# Reshaping a minibinder against a Vibrio DUF4123 protein

The target is a DUF4123 domain-containing protein from Vibrio, possibly just one domain of it. Its binding site spans helices, strands and loops, mixing greasy and charged side chains.

Target sequence: MNDSNVMMKHWLVVDTLRVPNAMDVLKSHCSVEQAFALYAGSALDYALDKSPMVVDLGSHREASLSCLLLPGFATSAVVFDVTESVSAQKWRSHLQSISLVEIDRQPMMVRFYTDAFWEAYAQGLNDSDKRVLLGDARAVNWLSSNQRLQTLPRPEGEIATPPYALTSSIFKH

Starting 78-residue minibinder: LLSNKEWGIGAYERAIARLAEEGKATAEMIRAFKRPWERFRRRMTSKEIIPLEEFEAAYAALRQSFLEIFGVEPEEAD

Modelled complex:
């Protein structure tokens, strides 16, 4: 959607297994409006100390995307563009829902918060899976291996309801 | 801002630091935990889609290693 009047929040999700000091770095170099552990209150709550962090970087898109250039973040974080009307609770619920999905009837953890995930799968996702992964987000942004900004917009259509399954043929291996 | 516990950051690092502060974690013990931790990280970051059963097994092994090295659960040390 190209509505210039829509206010966006830029939500970063970062892999703390690869960047254990991620929050200290973000607090020092970025706007951090709110944050939570992805696994908190989810089926993966027992592993909370291994959780990615979900961070609201605010409404300044260029400043928010520049956080992907922090040491270790380019391979270990992505940024979702989410309309401001989506509450933090709704966004948390969505991200928790896509962290654990069915693929071929097996529960699979998806590390959607890495550049490697989107580099591997973005071109092969069918529109249904794109809508599942992005939920209420308008787009997801990551840096390619040559540090160029990549963006995948959400296709038009209804957002699926959980529990989610991914069905693109690219996942059949 | 939410507490560090609610954010999930560094629970193992905090536990080790607390044990060291109390004289209950030696440099040797801390060094010994580096291998299980790095093995867990490598296993969990080697691919982007991981069977839940594989994650559960790897996490259980990491927790067991912490218990064997430090003699307490990480939650008890924190």
């Amino acid at each position: 959607m190209n509505d210039s009047n829509v206010m966006m929040k830029h939500w970063l999700v970062v892999d703390t297994l690869r960047v254990p000091n991620a929050m200290d770095v973000l607090k020092s170099h970025c706007s951090v409006e709110q944050a939570f552990a992805l696994y908190a209150g989810s089926a993966l709550d027992y592993a909370l100390d291994k959780s990615p962090m979900v961070v609201d970087l605010g409404s300044h898109r260029e400043a928010s995307l520049s956080c992907l250039l922090l040491p270790g973040f380019a391979t270990s974080a992505v940024v979702f563009d989410v309309t401001e009307s989506v509450s933090a609770q709704k966004w948390r619920s969505h991200l928790q829902s896509i962290s654990l999905v069915e693929i071929d009837r097996q529960p699979m953890m998806v590390r959607f918060y890495t550049d490697a995930f989107w580099e591997a799968y973005a071109q092969g996702l069918n529109d249904s899976d794109k809508r599942v992964l992005l939920g209420d987000a308008r787009a997801v942004n990551w840096l390619s291996s040559n540090q160029r900004l990549q963006t995948l917009p959400r296709p038009e259509g209804e957002i699926a309801t959980p529990p989610y399954a991914l069905t693109s043929s690219i996942f059949k291996h | 801002l939410l507490s560090n516990k609610e954010w999930g950051i560094g629970a193992y690092e905090r536990a080790i630091a607390r044990l060291a502060e109390e004289g209950k974690a030696t440099a040797e013990m801390i060094r010994a935990f580096k291998r299980p931790w790095e093995r867990f990280r490598r296993r969990m970051t080697s691919k982007e889609i991981i069977p839940l059963e594989e994650f559960e097994a790897a996490y259980a092994a990491l927790r067991q290693s912490f218990l064997e090295i430090f003699g307490v659960e990480p939650e008890e040390a924190d």

All structures and changes in binding here are computed, and none has been checked by experiment. Each trial alters the running best, initially the starting design, and is compared with it. Replaced residues belong to the binder, and the partners they touch belong to the target.

## Trial 1

Problem: Tyr12, in the second helix, rests against Asp49 and Lys50. What follows from changing tyrosine 12 to alanine?

Solution: The modelled interaction holds steady, and the replacement is not kept. Alanine makes no lasting contact, so the ring probably contributes little.

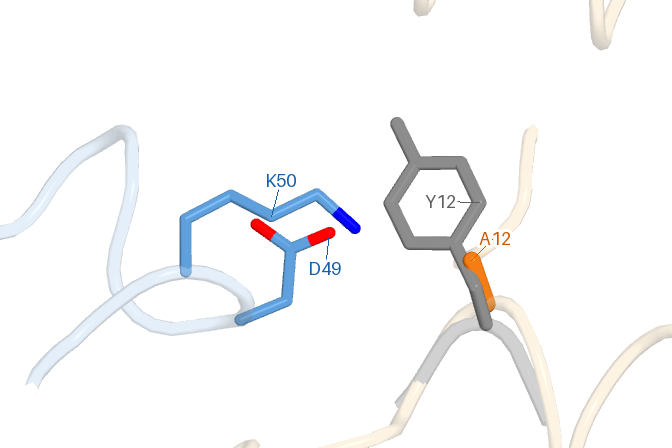
Tyrosine 12 to alanine near Asp49 and Lys50, with the old side chain gray, the new one orange and target residues blue. The close-ups each come from a single predicted structure, whose polar contacts are dashed; the text counts only contacts that most of the models share.

## Trial 2

Problem: Ala11 touches Asp49, while loop residue Glu48 pairs with Arg111, hydrogen-bonds to Thr114 and meets Ala116 and Phe117. What about alanine 11 to isoleucine with glutamate 48 to arginine?

Solution: Predicted binding hardly moves, so neither stays. Ile11 still touches Asp49. Arg48 keeps the backbone bond to Arg111 and reaches Ala120 and Tyr121, perhaps offsetting the lost salt bridge.

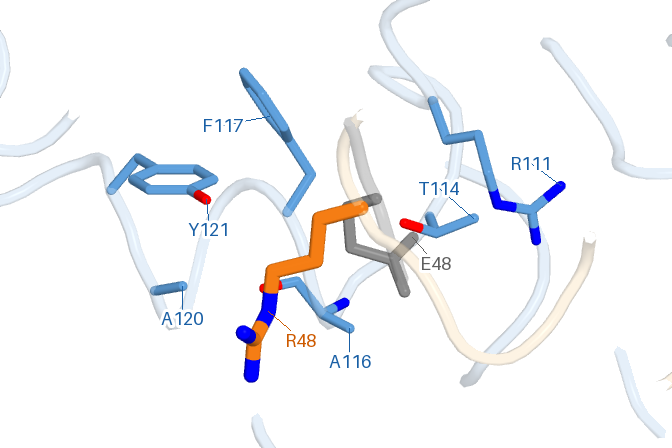
Glutamate 48 to arginine, with Arg111, Phe117 and Tyr121.

## Trial 3

Problem: Glu6, in the first helix, has no steady partner; Phe40, in the third, lies against Leu17 and Lys50. How do glutamate 6 to tyrosine and phenylalanine 40 to tyrosine fare?

Solution: The modelled interaction is much the same, and both are dropped. Tyr6 reaches Leu48 without evident benefit, while Tyr40 preserves the old ring's contacts.

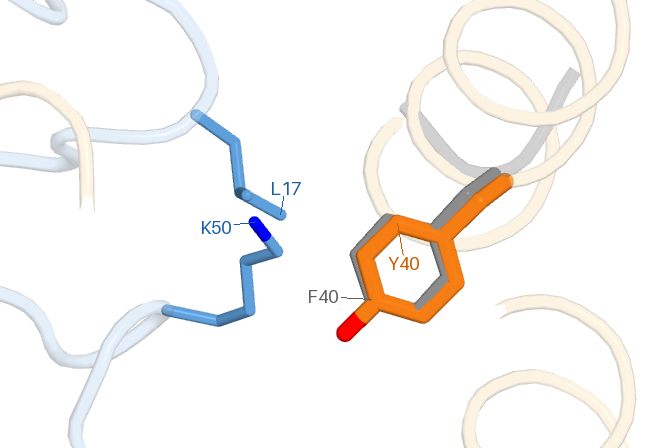
Phenylalanine 40 to tyrosine, beside Leu17 and Lys50.

## Trial 4

Problem: Glu6 lacks a partner, and Arg41, in the third helix, leans on Leu17. What comes of glutamate 6 to valine with arginine 41 to tryptophan?

Solution: The modelled interaction gets weaker, so the pair is discarded. Val6 finds no partner. Trp41 touches Leu17 and Arg18, but binder Thr45 loses Arg111, possibly because the bulky ring disturbs its neighborhood.

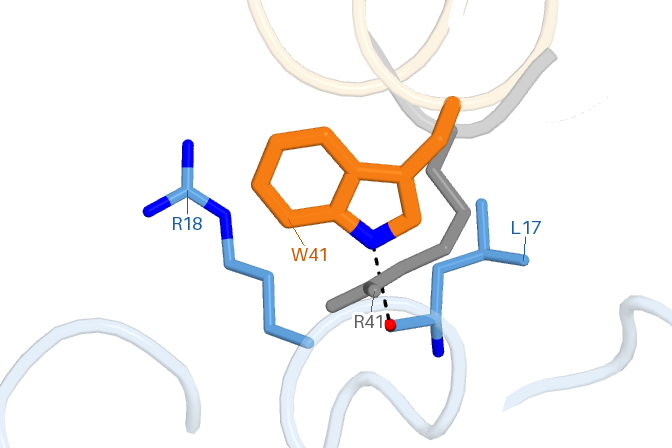
Arginine 41 to tryptophan, beside Leu17 and Arg18.

## Trial 5

Problem: Ala11 touches Asp49, and Ala57, in the fourth helix, has no steady contact. What do alanine 11 to arginine and alanine 57 to arginine do?

Solution: Predicted binding stays level, and neither is retained. Arg11 only grazes Asp49 and Arg57 remains unengaged, so the added charges apparently find little use.

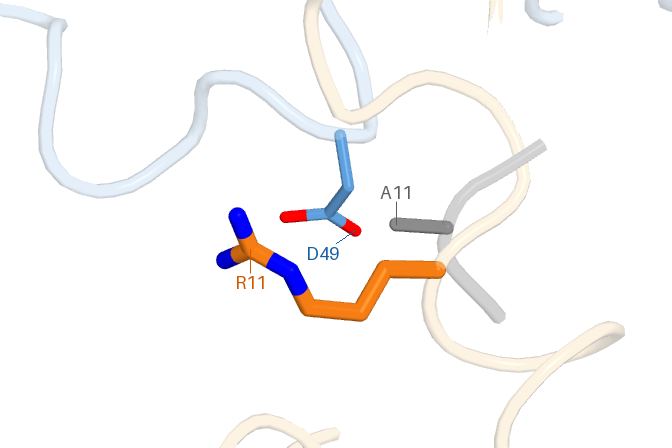
Alanine 11 to arginine, near Asp49.

## Trial 6

Problem: Trp37, in the third helix, covers Leu17 and Lys50. Ile49, on the strand, sits among Ile103, Met108, Phe117, Tyr121 and Phe171. What about tryptophan 37 to aspartate with isoleucine 49 to leucine?

Solution: The modelled interaction gets stronger, making this the running best. Asp37 forms a salt bridge with Lys50, and Leu49 touches Ile103, Val110, Tyr121 and Phe171. Binder Lys5 also pairs with Asp45. Charge matching may help, but the replacements' effects cannot be separated.

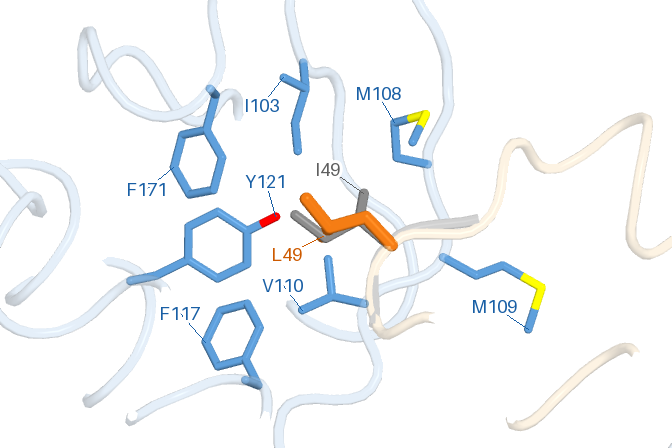
Isoleucine 49 to leucine, among Ile103, Val110, Tyr121 and Phe171.

## Trial 7

Problem: Glu6 now bonds to Ala37 through its backbone, Trp7 touches Met23 and Lys27, Asp37 pairs with Lys50, and Phe40 meets Leu17 and Lys50. What follows from glutamate 6 to isoleucine, tryptophan 7 to glycine, aspartate 37 to glutamate and phenylalanine 40 to tyrosine?

Solution: Little changes in the modelled interaction, and none is kept. Ile6 and Glu37 disengage, Gly7 merely brushes Leu48, and Tyr40 holds its partners. The contacts do not explain why these losses are tolerated.

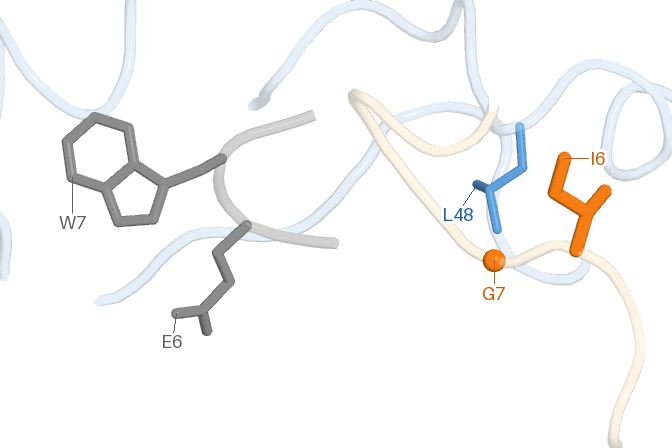
Glutamate 6 to isoleucine and tryptophan 7 to glycine near Leu48, with the old binder laid onto the new pose.

## Trial 8

Problem: Glu56, in the fourth helix, skims Tyr46. What does glutamate 56 to glutamine do?

Solution: Predicted binding is essentially unchanged, so glutamate stays. Glutamine skims Tyr46 too, suggesting that this charge matters little.

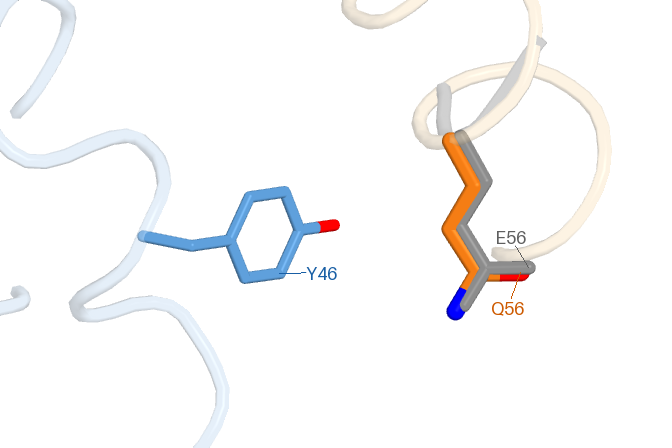
Glutamate 56 to glutamine, near Tyr46.

## Trial 9

Problem: Loop residue Gly10 brushes Leu48 and Asp49, while Phe55, in the fourth helix, rests on Tyr46, Ala47 and Met109. How do glycine 10 to asparagine and phenylalanine 55 to valine fare?

Solution: Together they make the modelled interaction weaker and are dropped. Asn10 grazes Asp49 and Lys50, and Val55 retains only Met109. Lost ring contacts or reduced loop flexibility could be responsible.

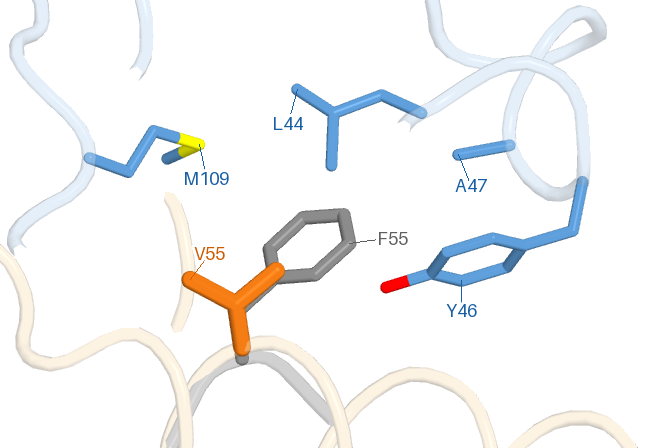
Phenylalanine 55 to valine, with Tyr46, Ala47 and Met109.

## Trial 10

Problem: Leu49 sits among Ile103, Val110, Tyr121 and Phe171. What comes of leucine 49 to phenylalanine?

Solution: A stronger modelled interaction makes this the running best. Phe49 keeps those partners and adds Met108, Phe117 and Leu166. The larger ring probably fills this greasy, aromatic pocket more completely.

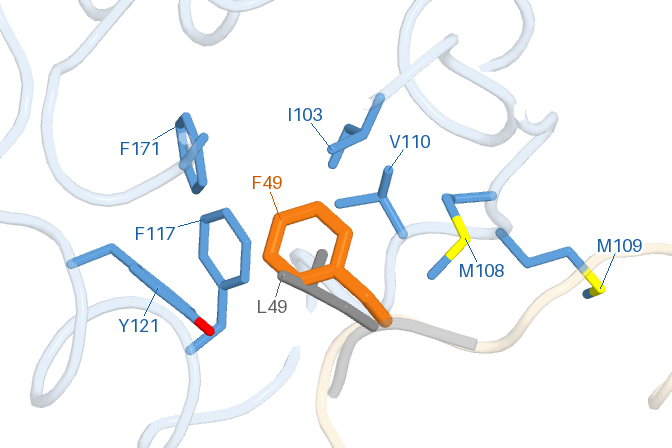
Leucine 49 to phenylalanine, among Ile103, Met108, Phe117, Tyr121 and Phe171.

## Trial 11

Problem: Leu2, in the first helix, bonds to Lys27 through its backbone. Glu48 bonds likewise to Arg111 and touches Ala116, Phe117 and Tyr121. What about leucine 2 to serine with glutamate 48 to aspartate?

Solution: The modelled interaction remains similar, and neither is adopted. Ser2 grazes Asp24, and Asp48 loses Ala116. Binder Ser3 gains bonds to Asp24 as binder Leu1 lets go, perhaps an even trade.

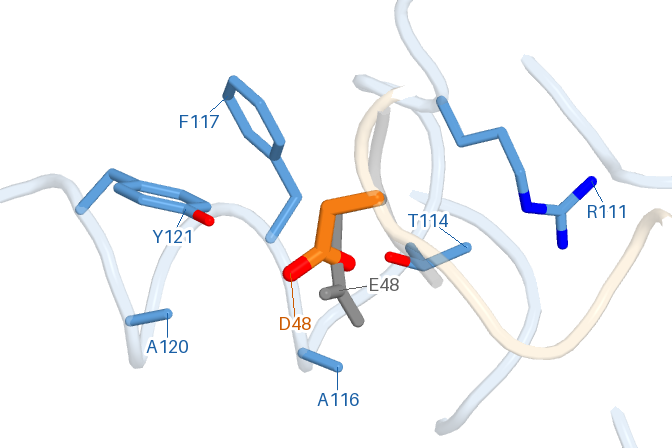
Glutamate 48 to aspartate, with Arg111, Ala116, Phe117 and Tyr121.

## Trial 12

Problem: Loop residue Lys47 lightly touches Arg111. What does lysine 47 to arginine do?

Solution: The modelled interaction gets weaker, so lysine stays. Arg47 gains a backbone bond to Arg111, but binder Leu2, Trp7 and Gly10 lose hydrogen bonds. Those distant losses may matter, though their cause is unclear.

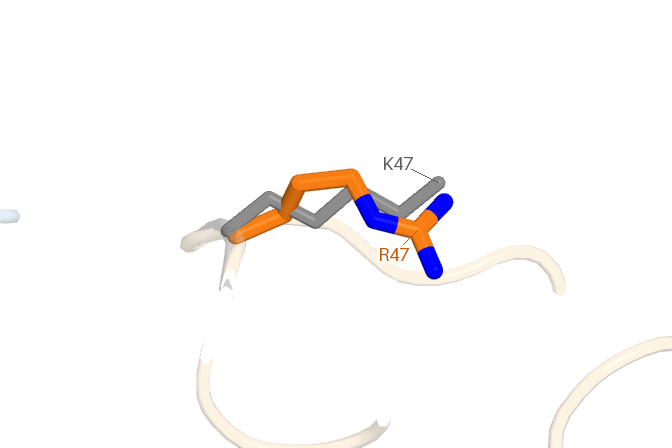
Lysine 47 to arginine, with no target residue close enough to draw.

## Trial 13

Problem: Glu48 holds Arg111 by the backbone and touches Ala116, Phe117 and Tyr121. How does glutamate 48 to aspartate fare alone?

Solution: Predicted binding is about equal, and glutamate remains. Aspartate loses Ala116 but keeps the backbone bond, as arginine did, so that bond may matter more than the side chain.

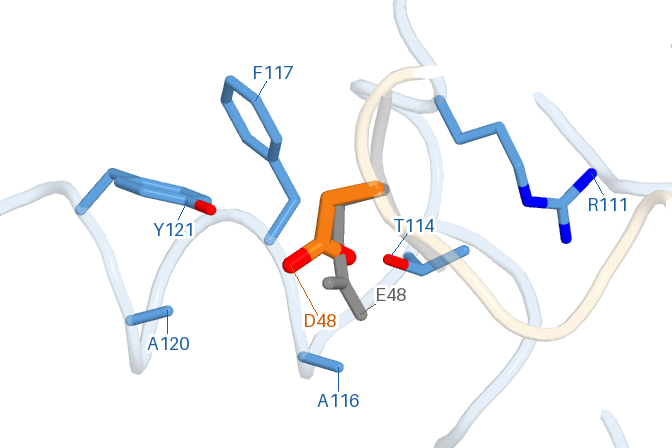
Glutamate 48 to aspartate, near Arg111, Phe117 and Tyr121.

## Trial 14

Problem: Trp7 lies across Met23, Lys27, Ala35 and Met53 and bonds to Ala35's backbone; Ala11 brushes Asp49. What follows from tryptophan 7 to glutamine with alanine 11 to tyrosine?

Solution: The result is a weaker modelled interaction, and both are discarded. Gln7 keeps only the hydrogen bond, while Tyr11 leans on Asp49. Losing the ring may hurt, but glycine was tolerated there in an earlier design, so Tyr11 could be responsible.

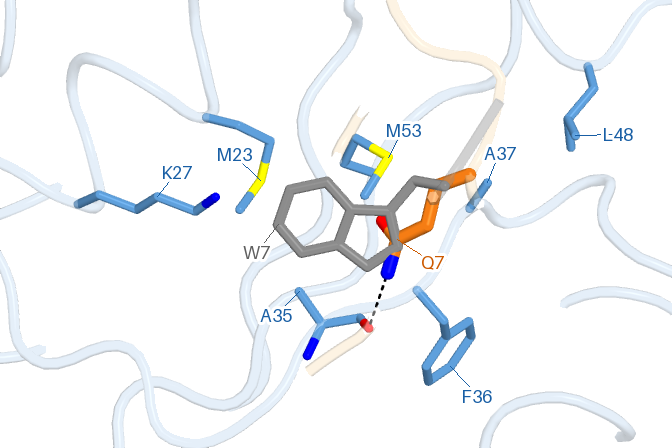
Tryptophan 7 to glutamine, with Met23, Lys27, Ala35 and Met53.

## Trial 15

Problem: Leu1 touches Lys27 and Val32, Trp7 covers the patch around Met23, Ala11 brushes Asp49, and Phe40 meets Leu17 and Lys50. What about leucine 1 to serine, tryptophan 7 to tyrosine, alanine 11 to glutamine and phenylalanine 40 to tyrosine?

Solution: The modelled interaction gets stronger, and all four enter the running best. Ser1 and binder Ser3 hydrogen-bond to Asp24. Tyr7 covers the same patch and bonds to Lys27, Gln11's backbone bonds to Asp49, and Tyr40 keeps its partners. The new polar contacts plausibly help, though no replacement can be credited alone.

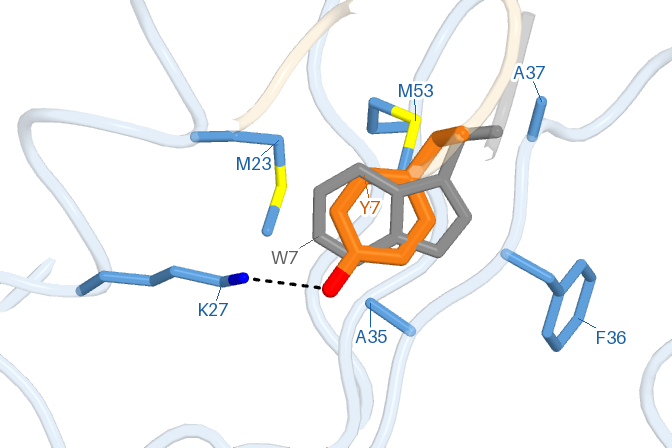
Tryptophan 7 to tyrosine, with Met23, Lys27, Ala35 and Met53.

## Trial 16

Problem: Gly10 shares a backbone bond with Asp49, and Glu56 skims Tyr46. How do glycine 10 to tyrosine and glutamate 56 to valine fare?

Solution: The modelled interaction gets far weaker, so neither stays. Tyr10 bonds to Pro20's backbone instead, binder Ser1 and Ser3 lose their bonds to Asp24, and Val56 still skims Tyr46. The loop may lack room for a ring, although the replacements were not tested separately.

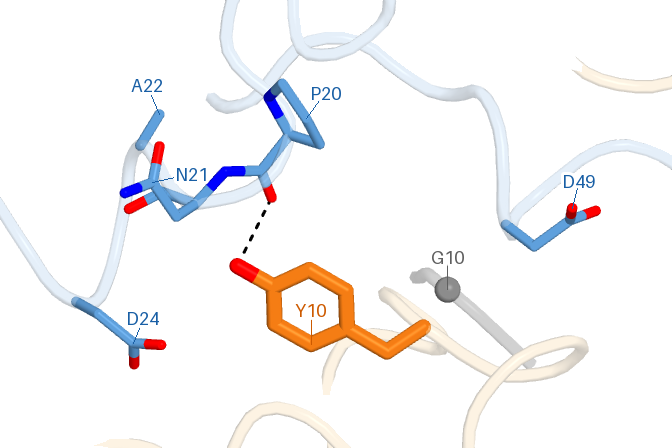
Glycine 10 to tyrosine, near Pro20, Asp24 and Asp49.

## Trial 17

Problem: Phe49 fills the greasy pocket, and its strand neighbor Pro51 rests on Met108. What comes of phenylalanine 49 to methionine with proline 51 to tryptophan?

Solution: The modelled interaction becomes much weaker, and the pair is dropped. The binder shifts, leaving Met49 without steady contact and Trp51 against Lys50 and Met109. Either replacement could have unseated the strand.

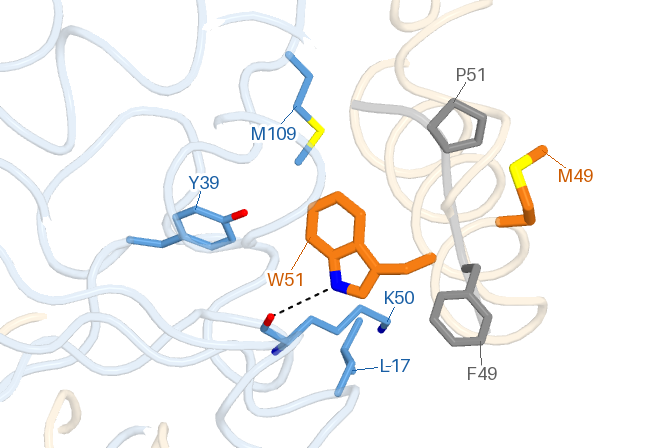
Phenylalanine 49 to methionine and proline 51 to tryptophan near Leu17, Tyr39, Lys50 and Met109, with the old binder laid onto the new pose.

## What this target wants from a binder

The overall best comes from trial 15 and carries Ser1, Tyr7, Gln11, Asp37, Tyr40 and Phe49. Its modelled interaction is far stronger than the starting design's, and its interface is confidently predicted.

Final sequence: SLSNKEYGIGQYERAIARLAEEGKATAEMIRAFKRPDERYRRRMTSKEFIPLEEFEAAYAALRQSFLEIFGVEPEEAD

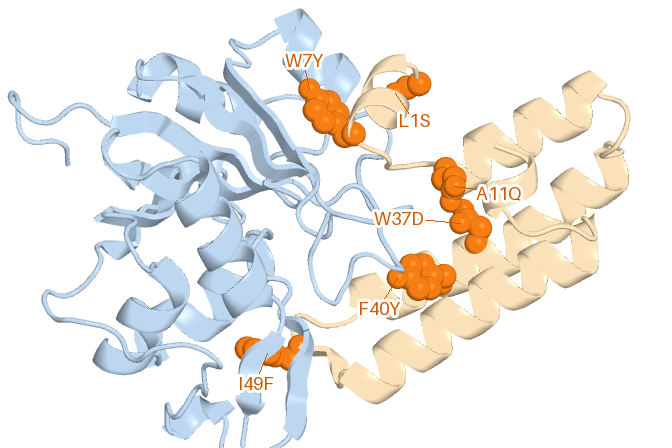
The final complex, with the target pale blue, the binder pale orange and side chains that differ from the start as orange spheres.

The predictions most clearly favor phenylalanine at binder position 49, in the pocket lined by the target's Ile103, Phe117 and Tyr121. Around it, binder residues 48, 50 and 52 make backbone bonds to the target's Arg111, Met109 and Pro107.

With less certainty, since these replacements came in groups, they favor rings at binder positions 7 and 55, serine at 1 facing the target's Asp24, glutamine at 11, and aspartate at 37 facing the target's Lys50. Position 40 accepts phenylalanine or tyrosine, and positions 12 and 48 appear forgiving.

The predictions argue against arginine at binder position 47 and, more tentatively, against replacing Gly10, shrinking Phe55, putting tryptophan at 41, or disturbing Phe49 and Pro51 together.